# A minibinder against a bacterial DUF1828 domain-containing protein

Target, a bacterial DUF1828 domain-containing protein: MDRFLNLIKESFDGKIDIYPRREGLFQLILPVFYEDGDMVDVYIRQSPDNKEKIRISDCGMTLMRLSYTYDISSPSGEKIFETILSQNGTLNQDGNLYLESTPELIYQNIMQFIGCQQKICTMRL

Starting minibinder: DRGLDLARALLERDPGSAAAFREWFARTVQDSRDNEAPLASPKRLEEFLRDYFGSEDPLANALIEEVKNWSSPRFLSLRRKMLKLADKIIN

Backbone model:
């Protein structure tokens, strides 16, 4: 895991921090924010399905955050949500949004994941 | 909204359940931030309901059945509404 953390930090030119959580989970401290000024919720861990991959996830915070400001329970809201996930190659496991990446593609996949989060947040508009 | 009606009936019937739900809600958020535990988990809600109300409570069982196949957005919407109900009951 340390080589993945070093690679990620180098990929962002040292302009990010990585904060350890529990059980091998790490939070990325990124200079990227939602429209209300809160920092995006991005976490990484070694993929449980493939130890050579990195799982990028939000720990459920994207949908939870959206649920406070927008009623997403309508059929059209659910379909828009599923379309955004599909278009961005992002998976949903019980409200946890995630994407898996090789180390070589980690920068672009983190940025794609953030883009997906931002698109989901615009559903309230 | 049958899910919301069932949840309201449960929480209003037993105001102690509202306080217990609020504590459970806070714990699930903390678990998610700490170890990626899922927030949109009908199974975790089922565990709470069975722990608090027992396995034979007809309203709790009806709510569990109602939500078990809901999408993540729909379930999280109900979860938020239940928090608002619990807060109203406690105040």
């Amino acid at each position: 895991m340390d080589r993945f953390l070093n690679l990620i930090k180098e990929s962002f030119d040292g302009k990010i921090d990585i904060y350890p959580r529990r059980e091998g989970l790490f939070q990325l401290i990124l200079p990227v924010f939602y429209e209300d000024g809160d920092m995006v919720d991005v976490y990484i861990r070694q993929s449980p399905d493939n130890k050579e991959k990195i799982r990028i996830s939000d720990c459920g915070m994207t949908l939870m955050r959206l649920s406070y400001t927008y009623d997403i329970s309508s059929p059209s809201g659910e379909k828009i949500f599923e379309t955004i996930l599909s278009q961005n190659g992002t998976l949903n496991q019980d409200g946890n949004l995630y994407l898996e990446s090789t180390p070589e593609l980690i920068y672009q996949n983190i940025m794609q994941f953030i883009g997906c989060q931002q698109k989901i947040c615009t559903m309230r508009l | 909204d049958r899910g919301l009606d069932l949840a309201r009936a449960l929480l209003e019937r037993d105001p102690g359940s509202a306080a217990a739900f609020r504590e459970w809600f806070a714990r699930t958020v903390q678990d998610s931030r700490d170890n990626e535990a899922p927030l949109a988990s009908p199974k975790r809600l089922e565990e709470f309901l069975r722990d608090y109300f027992g396995s034979e409570d007809p309203l709790a069982n009806a709510l569990i059945e109602e939500v078990k196949n809901w999408s993540s957005p729909r379930f999280l919407s109900l979860r938020r509404k239940m928090l608002k109900l619990a807060d109203k009951i406690i105040n």

All structures and binding effects here are computed rather than measured, and may be mistaken.

## The loop near target D94 and N96

The first step is A37->V, in a binder loop where alanine only grazes target N96. Introduced into this binder, it is a predicted setback for binding. The variant has no reliable placement on the target, so the starting design remains the template, the best design so far.

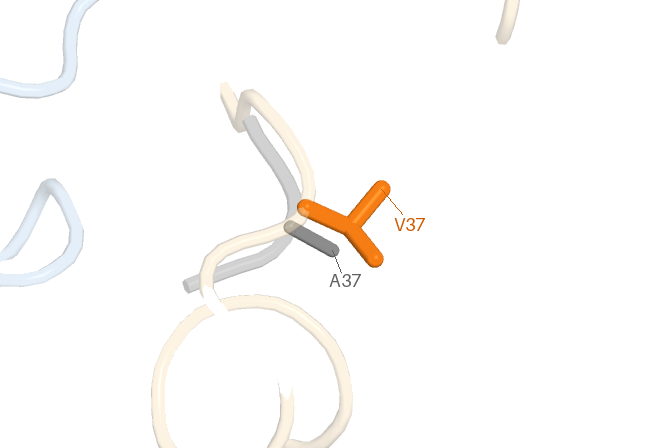
A37->V, with the old side chain gray and the new one orange; target residues, blue in these close-ups, are too distant to appear here. In every panel, a dashed line is a polar contact in that particular model; the discussion ignores those that don't recur across predictions.

P38->L replaces the next loop residue, a proline resting on target D94. Against the template, the variant loses on predicted affinity. Its binding mode is uncertain; proline restricts the backbone, and leucine may leave the loop too mobile.

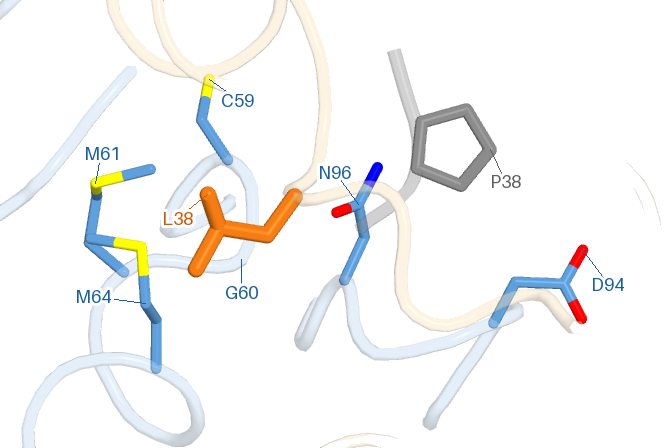
P38->L, laid onto the earlier design's pose, with target C59, G60, M61, M64, D94 and N96.

P38->N puts a small amide in place of the same ring against target D94. Here the call is that predicted binding is down. Again no dependable complex emerges, so a polar side chain does no better at standing in for proline.

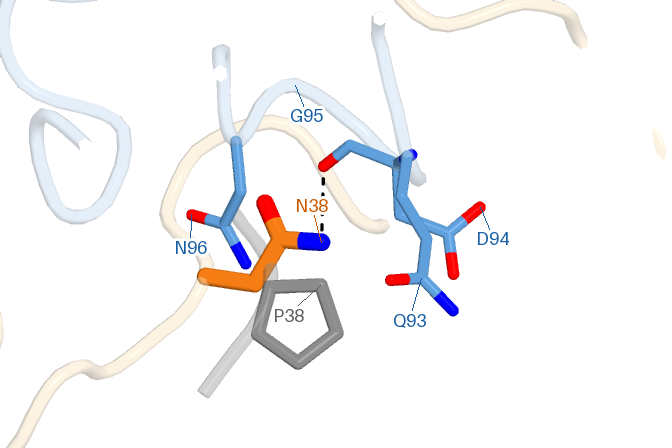
P38->N with target Q93, D94, G95 and N96.

A37->R trades the alanine beside target N96 for a long, charged side chain. In this binder, it is a computed setback, with no trustworthy pose. Valine and arginine both add bulk, which the loop may not tolerate here, though no contacts confirm this.

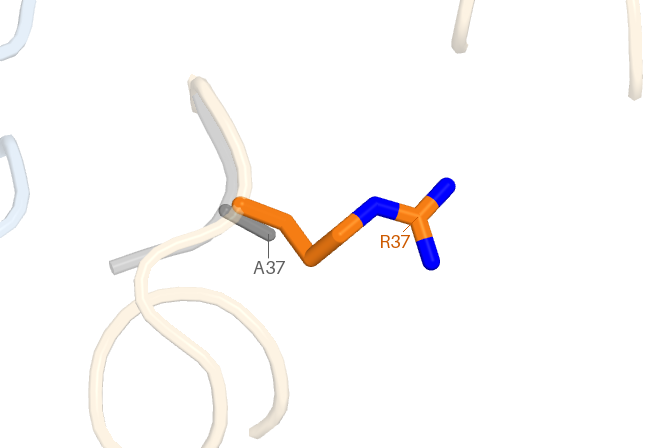
A37->R, with no target residue near enough to be drawn.

P38->K places a positive charge where proline meets the acidic target D94. Against the template, this variant loses on modelled affinity and cannot be placed with confidence. Greasy, polar and charged replacements all fare poorly, suggesting that proline's shape is what counts.

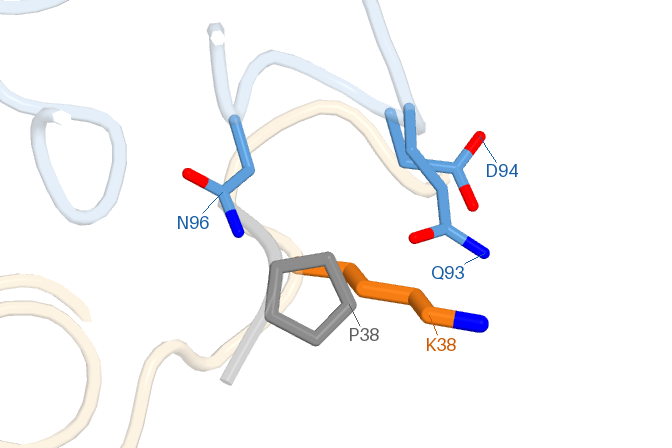
P38->K with target Q93, D94 and N96.

## The flanking helices

S72->A removes a hydroxyl from binder helix 5, where serine hydrogen-bonds to target N92 and the backbone of G95. The prediction is that binding is down. The pose becomes uncertain, plausibly because a methyl group can make neither bond.

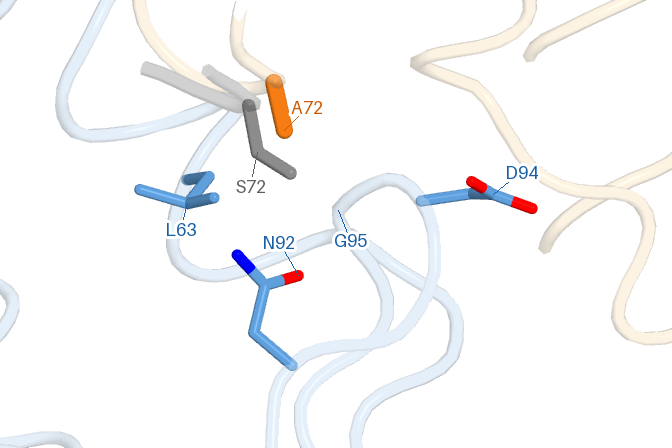
S72->A with target L63, N92, D94 and G95.

R33->I changes an arginine in binder helix 2 that lies against target M61. The substitution is a predicted setback and yields no convincing complex. Isoleucine might seem a natural partner for methionine, but it lacks arginine's reach and charge.

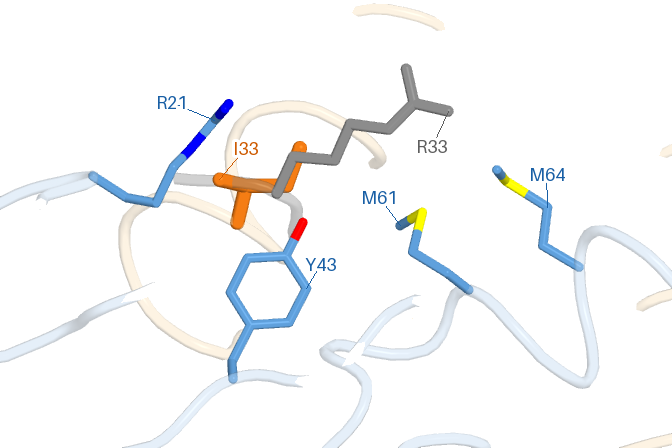
R33->I with target R21, Y43, M61 and M64.

Q30->H, on the same helix, replaces a glutamine that just brushes target R21. Against the template, it loses on computed affinity, again without a settled pose. So faint a contact does not explain the result; the starting interface may simply be easy to unsettle.

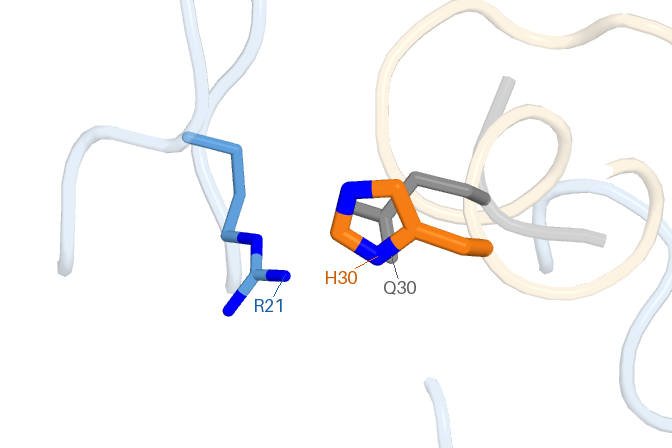
Q30->H with target R21.

## Position 36 and the target's strands

E36->D shortens an acidic side chain in the binder loop by one methylene. The glutamate lies against target L25 and C59, forms a salt bridge with R45 and hydrogen-bonds to S57, while its backbone bonds to N96. Predicted binding is sharply up, and the variant becomes the template.

Aspartate keeps all these interactions, adds a side-chain hydrogen bond to target N96 and packs against R45. The backbones of binder A37 and L39 now bond to N96 as well. The shorter acid probably draws the loop close enough for several polar groups to engage together.

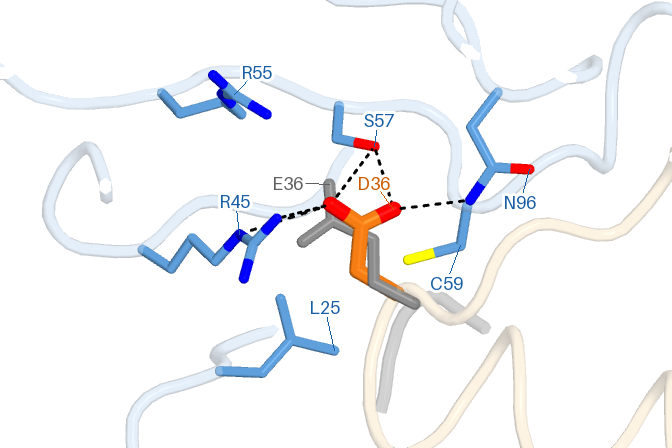
E36->D with target L25, R45, R55, S57, C59 and N96.

## Helix 5 and the neighboring loop

S72->P puts a ring in place of the binder serine that bonds to target N92 and G95. Introduced into the new template, it is a predicted setback. Proline rests on target D94 and G95 without those hydrogen bonds, and binder A40 stops packing against D94. As with alanine, the missing hydroxyl is the likely cost.

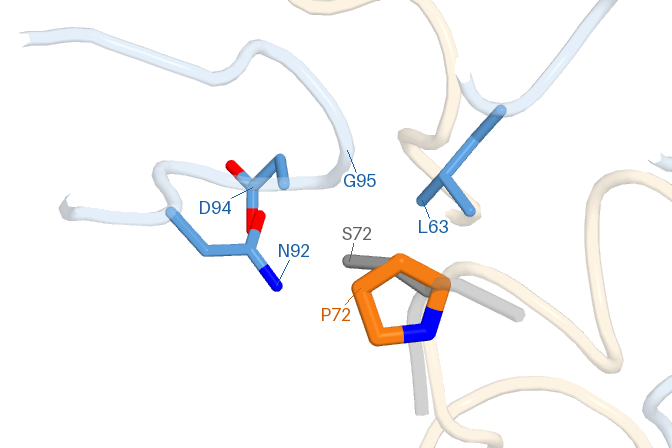
S72->P with target L63, N92, D94 and G95.

R80->V changes a helix 5 arginine that leans on target S67 and Y68. Against the template, the variant wins on predicted affinity and is carried forward. Valine touches the same residues, so the contacts alone do not explain the gain. A compact nonpolar group may cover the tyrosine without the cost of immobilizing a long, charged chain.

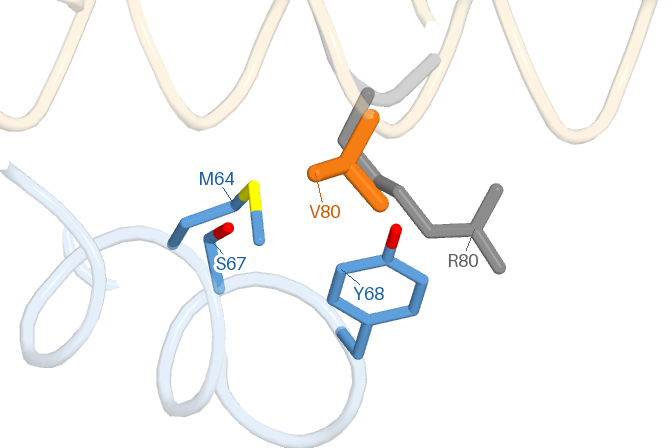
R80->V with target M64, S67 and Y68.

L39->A trims a binder loop leucine that sits on target G60 and M64 and bonds to N96 through its backbone. The call is that computed binding is flat, and leucine stays. Alanine loses M64 but keeps G60 and the N96 bond, while gaining contact with G95 and a backbone hydrogen bond to D94. These changes may offset one another.

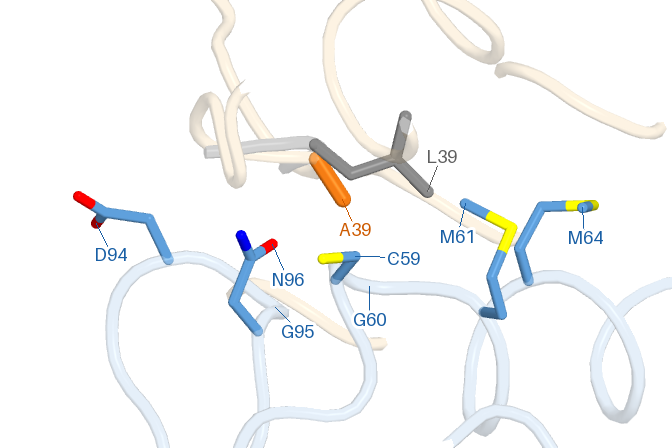
L39->A with target C59, G60, M61, M64, D94, G95 and N96.

L76->M replaces a helix 5 leucine that contacts target L63. In this binder, it is a large predicted improvement and gives the new template. Methionine reaches both L63 and M64, and binder F25 also settles onto M64, although binder A40 no longer packs against target D94. The longer, unbranched side chain probably fits this hydrophobic patch more fully.

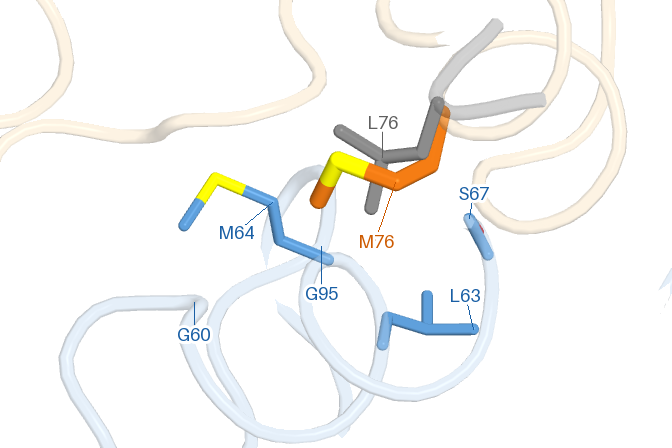
L76->M with target G60, L63, M64, S67 and G95.

A40->S adds a hydroxyl to a binder loop residue whose backbone pairs with that of target D94. The variant ties with the template on modelled affinity and is not kept. The pairing survives, as expected of a bond that needs no side chain. Hydrogen bonds from binder R33 to target R21 and from binder S72 to target N92 disappear at no evident cost.

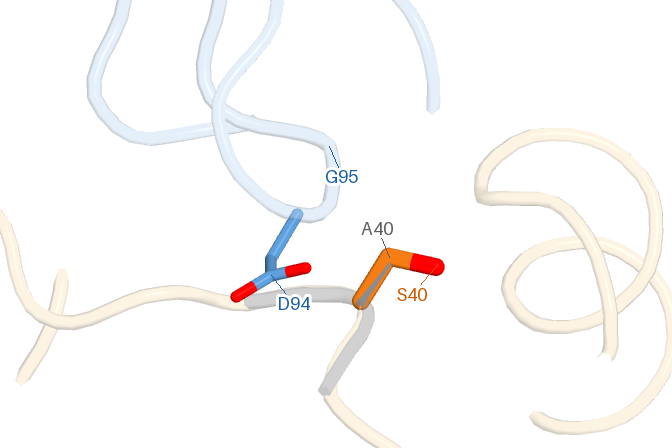
A40->S with target D94 and G95.

## The site beside target R45

D36->E restores the longer acid where the binder's aspartate engages target R45, S57 and N96 and lies against L25 and C59. Predicted binding is down. The salt bridge and S57 bond persist, but target N96 loses its bonds to this side chain and to the backbones of binder A37 and L39. New contacts by binder S32, N35 and A40 apparently do not compensate, which supports the idea that length matters as well as charge.

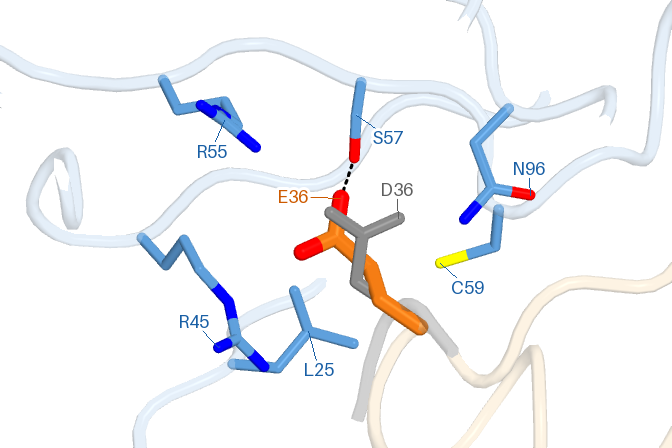
D36->E with target L25, R45, R55, S57, C59 and N96.

D36->I exchanges that aspartate, with its salt bridge and hydrogen bonds, for a branched hydrocarbon. This is a large computed setback. Isoleucine keeps only the packing against target L25 and R45. Nearby, binder R33 and D34 lose backbone bonds to target R21 and R22, and binder N35 leaves target E23. Removing the carboxylate seems to loosen this whole stretch.

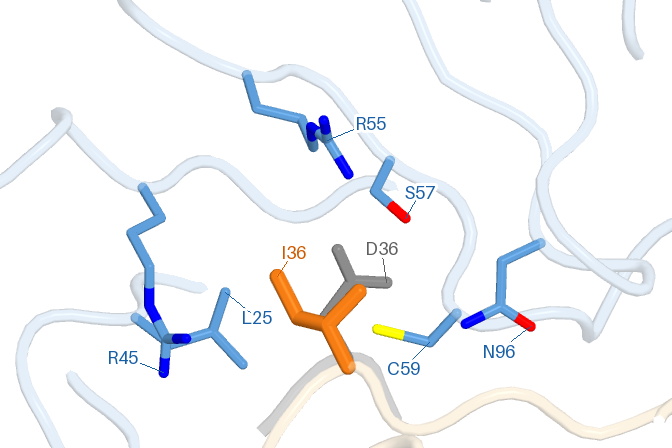
D36->I with target L25, R45, R55, S57, C59 and N96.

D36->L offers the site around target R45, S57 and N96 a side chain shaped like aspartate but nonpolar. Against the template, it loses heavily on predicted affinity. Leucine preserves the packing and its own backbone bond to N96, yet the salt bridge and side-chain hydrogen bonds vanish, as do the N96 bonds of binder A37 and L39. Shape without the acid appears insufficient.

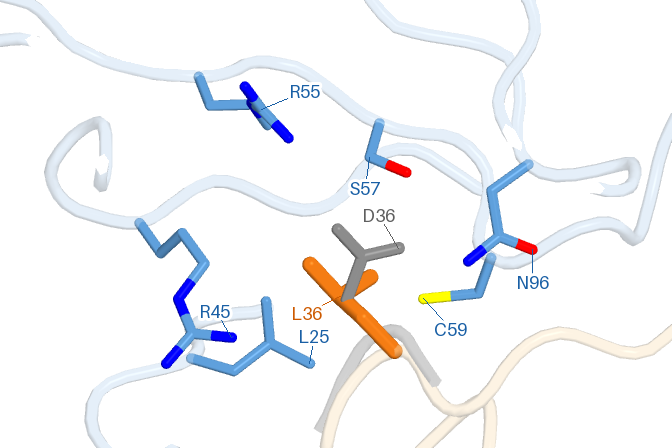
D36->L with target L25, R45, R55, S57, C59 and N96.

## The edges of the interface

Q30->L alters the binder glutamine that skims target R21. The call is that modelled binding is flat, so the template stands. Leucine makes no lasting contact with the target, suggesting that this position contributes little directly. The earlier histidine was tried in a different template, so the two are not strictly comparable.

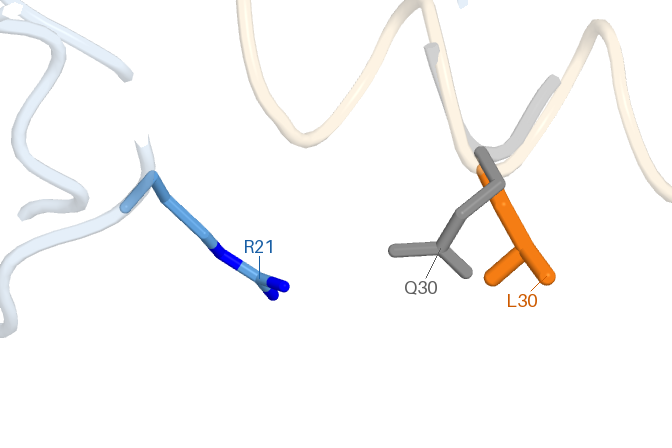
Q30->L with target R21.

L83->Y puts an aromatic ring where a helix 5 leucine rests on target Y68. Introduced into this binder, it is predicted to be neutral and is not adopted. The two tyrosines hardly meet, while binder F25 loses target M64 and binder S72 loses its bond to target N92. The larger ring seems to find nothing extra to hold.

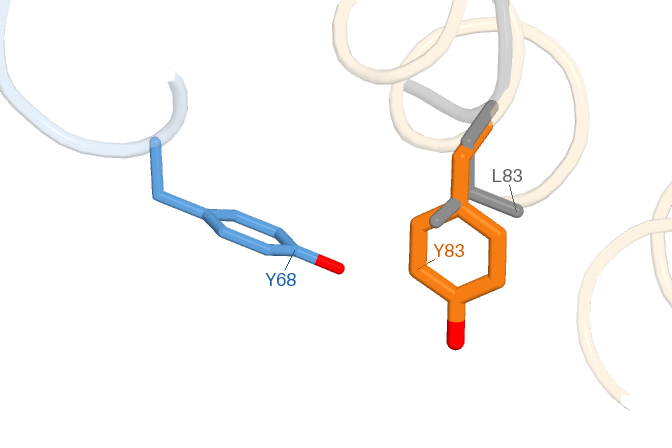
L83->Y with target Y68.

## The interface as a whole

The best design carries E36->D, R80->V and L76->M. It has a confidently modelled interface and is predicted to bind far better than the starting design.

Final minibinder: DRGLDLARALLERDPGSAAAFREWFARTVQDSRDNDAPLASPKRLEEFLRDYFGSEDPLANALIEEVKNWSSPRFMSLRVKMLKLADKIIN

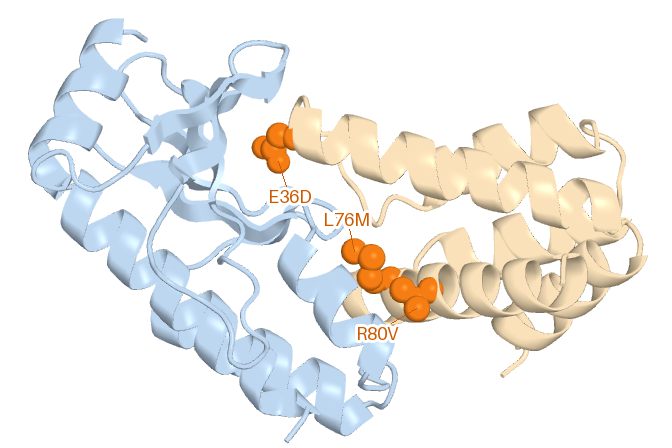
The final complex, with the target pale blue, the binder pale orange and the side chains that differ from the start as orange spheres.

Above all, the predictions favor a short acid at binder position 36, where it pairs with target R45, bonds to S57 and N96, and appears to bring the loop backbone onto N96. Glutamate is predicted to be weaker there, and isoleucine and leucine far weaker. On helix 5, the predictions favor methionine at 76 against target L63 and M64, valine over arginine at 80 against S67 and Y68, and serine over alanine or proline at 72.

The modelled interface also includes salt bridges from binder R33, D34 and K81 to target D41, R21/R22 and D71 respectively. Of these binder positions only 33 was varied, and arginine is preferred to isoleucine. The predictions argue against enlarging binder A37, replacing P38 or placing histidine at 30, though these results and the one at 33 come from uncertain poses in the starting design. Leucine at 30, alanine at 39, serine at 40 and tyrosine at 83 are tolerated, but offer no predicted gain.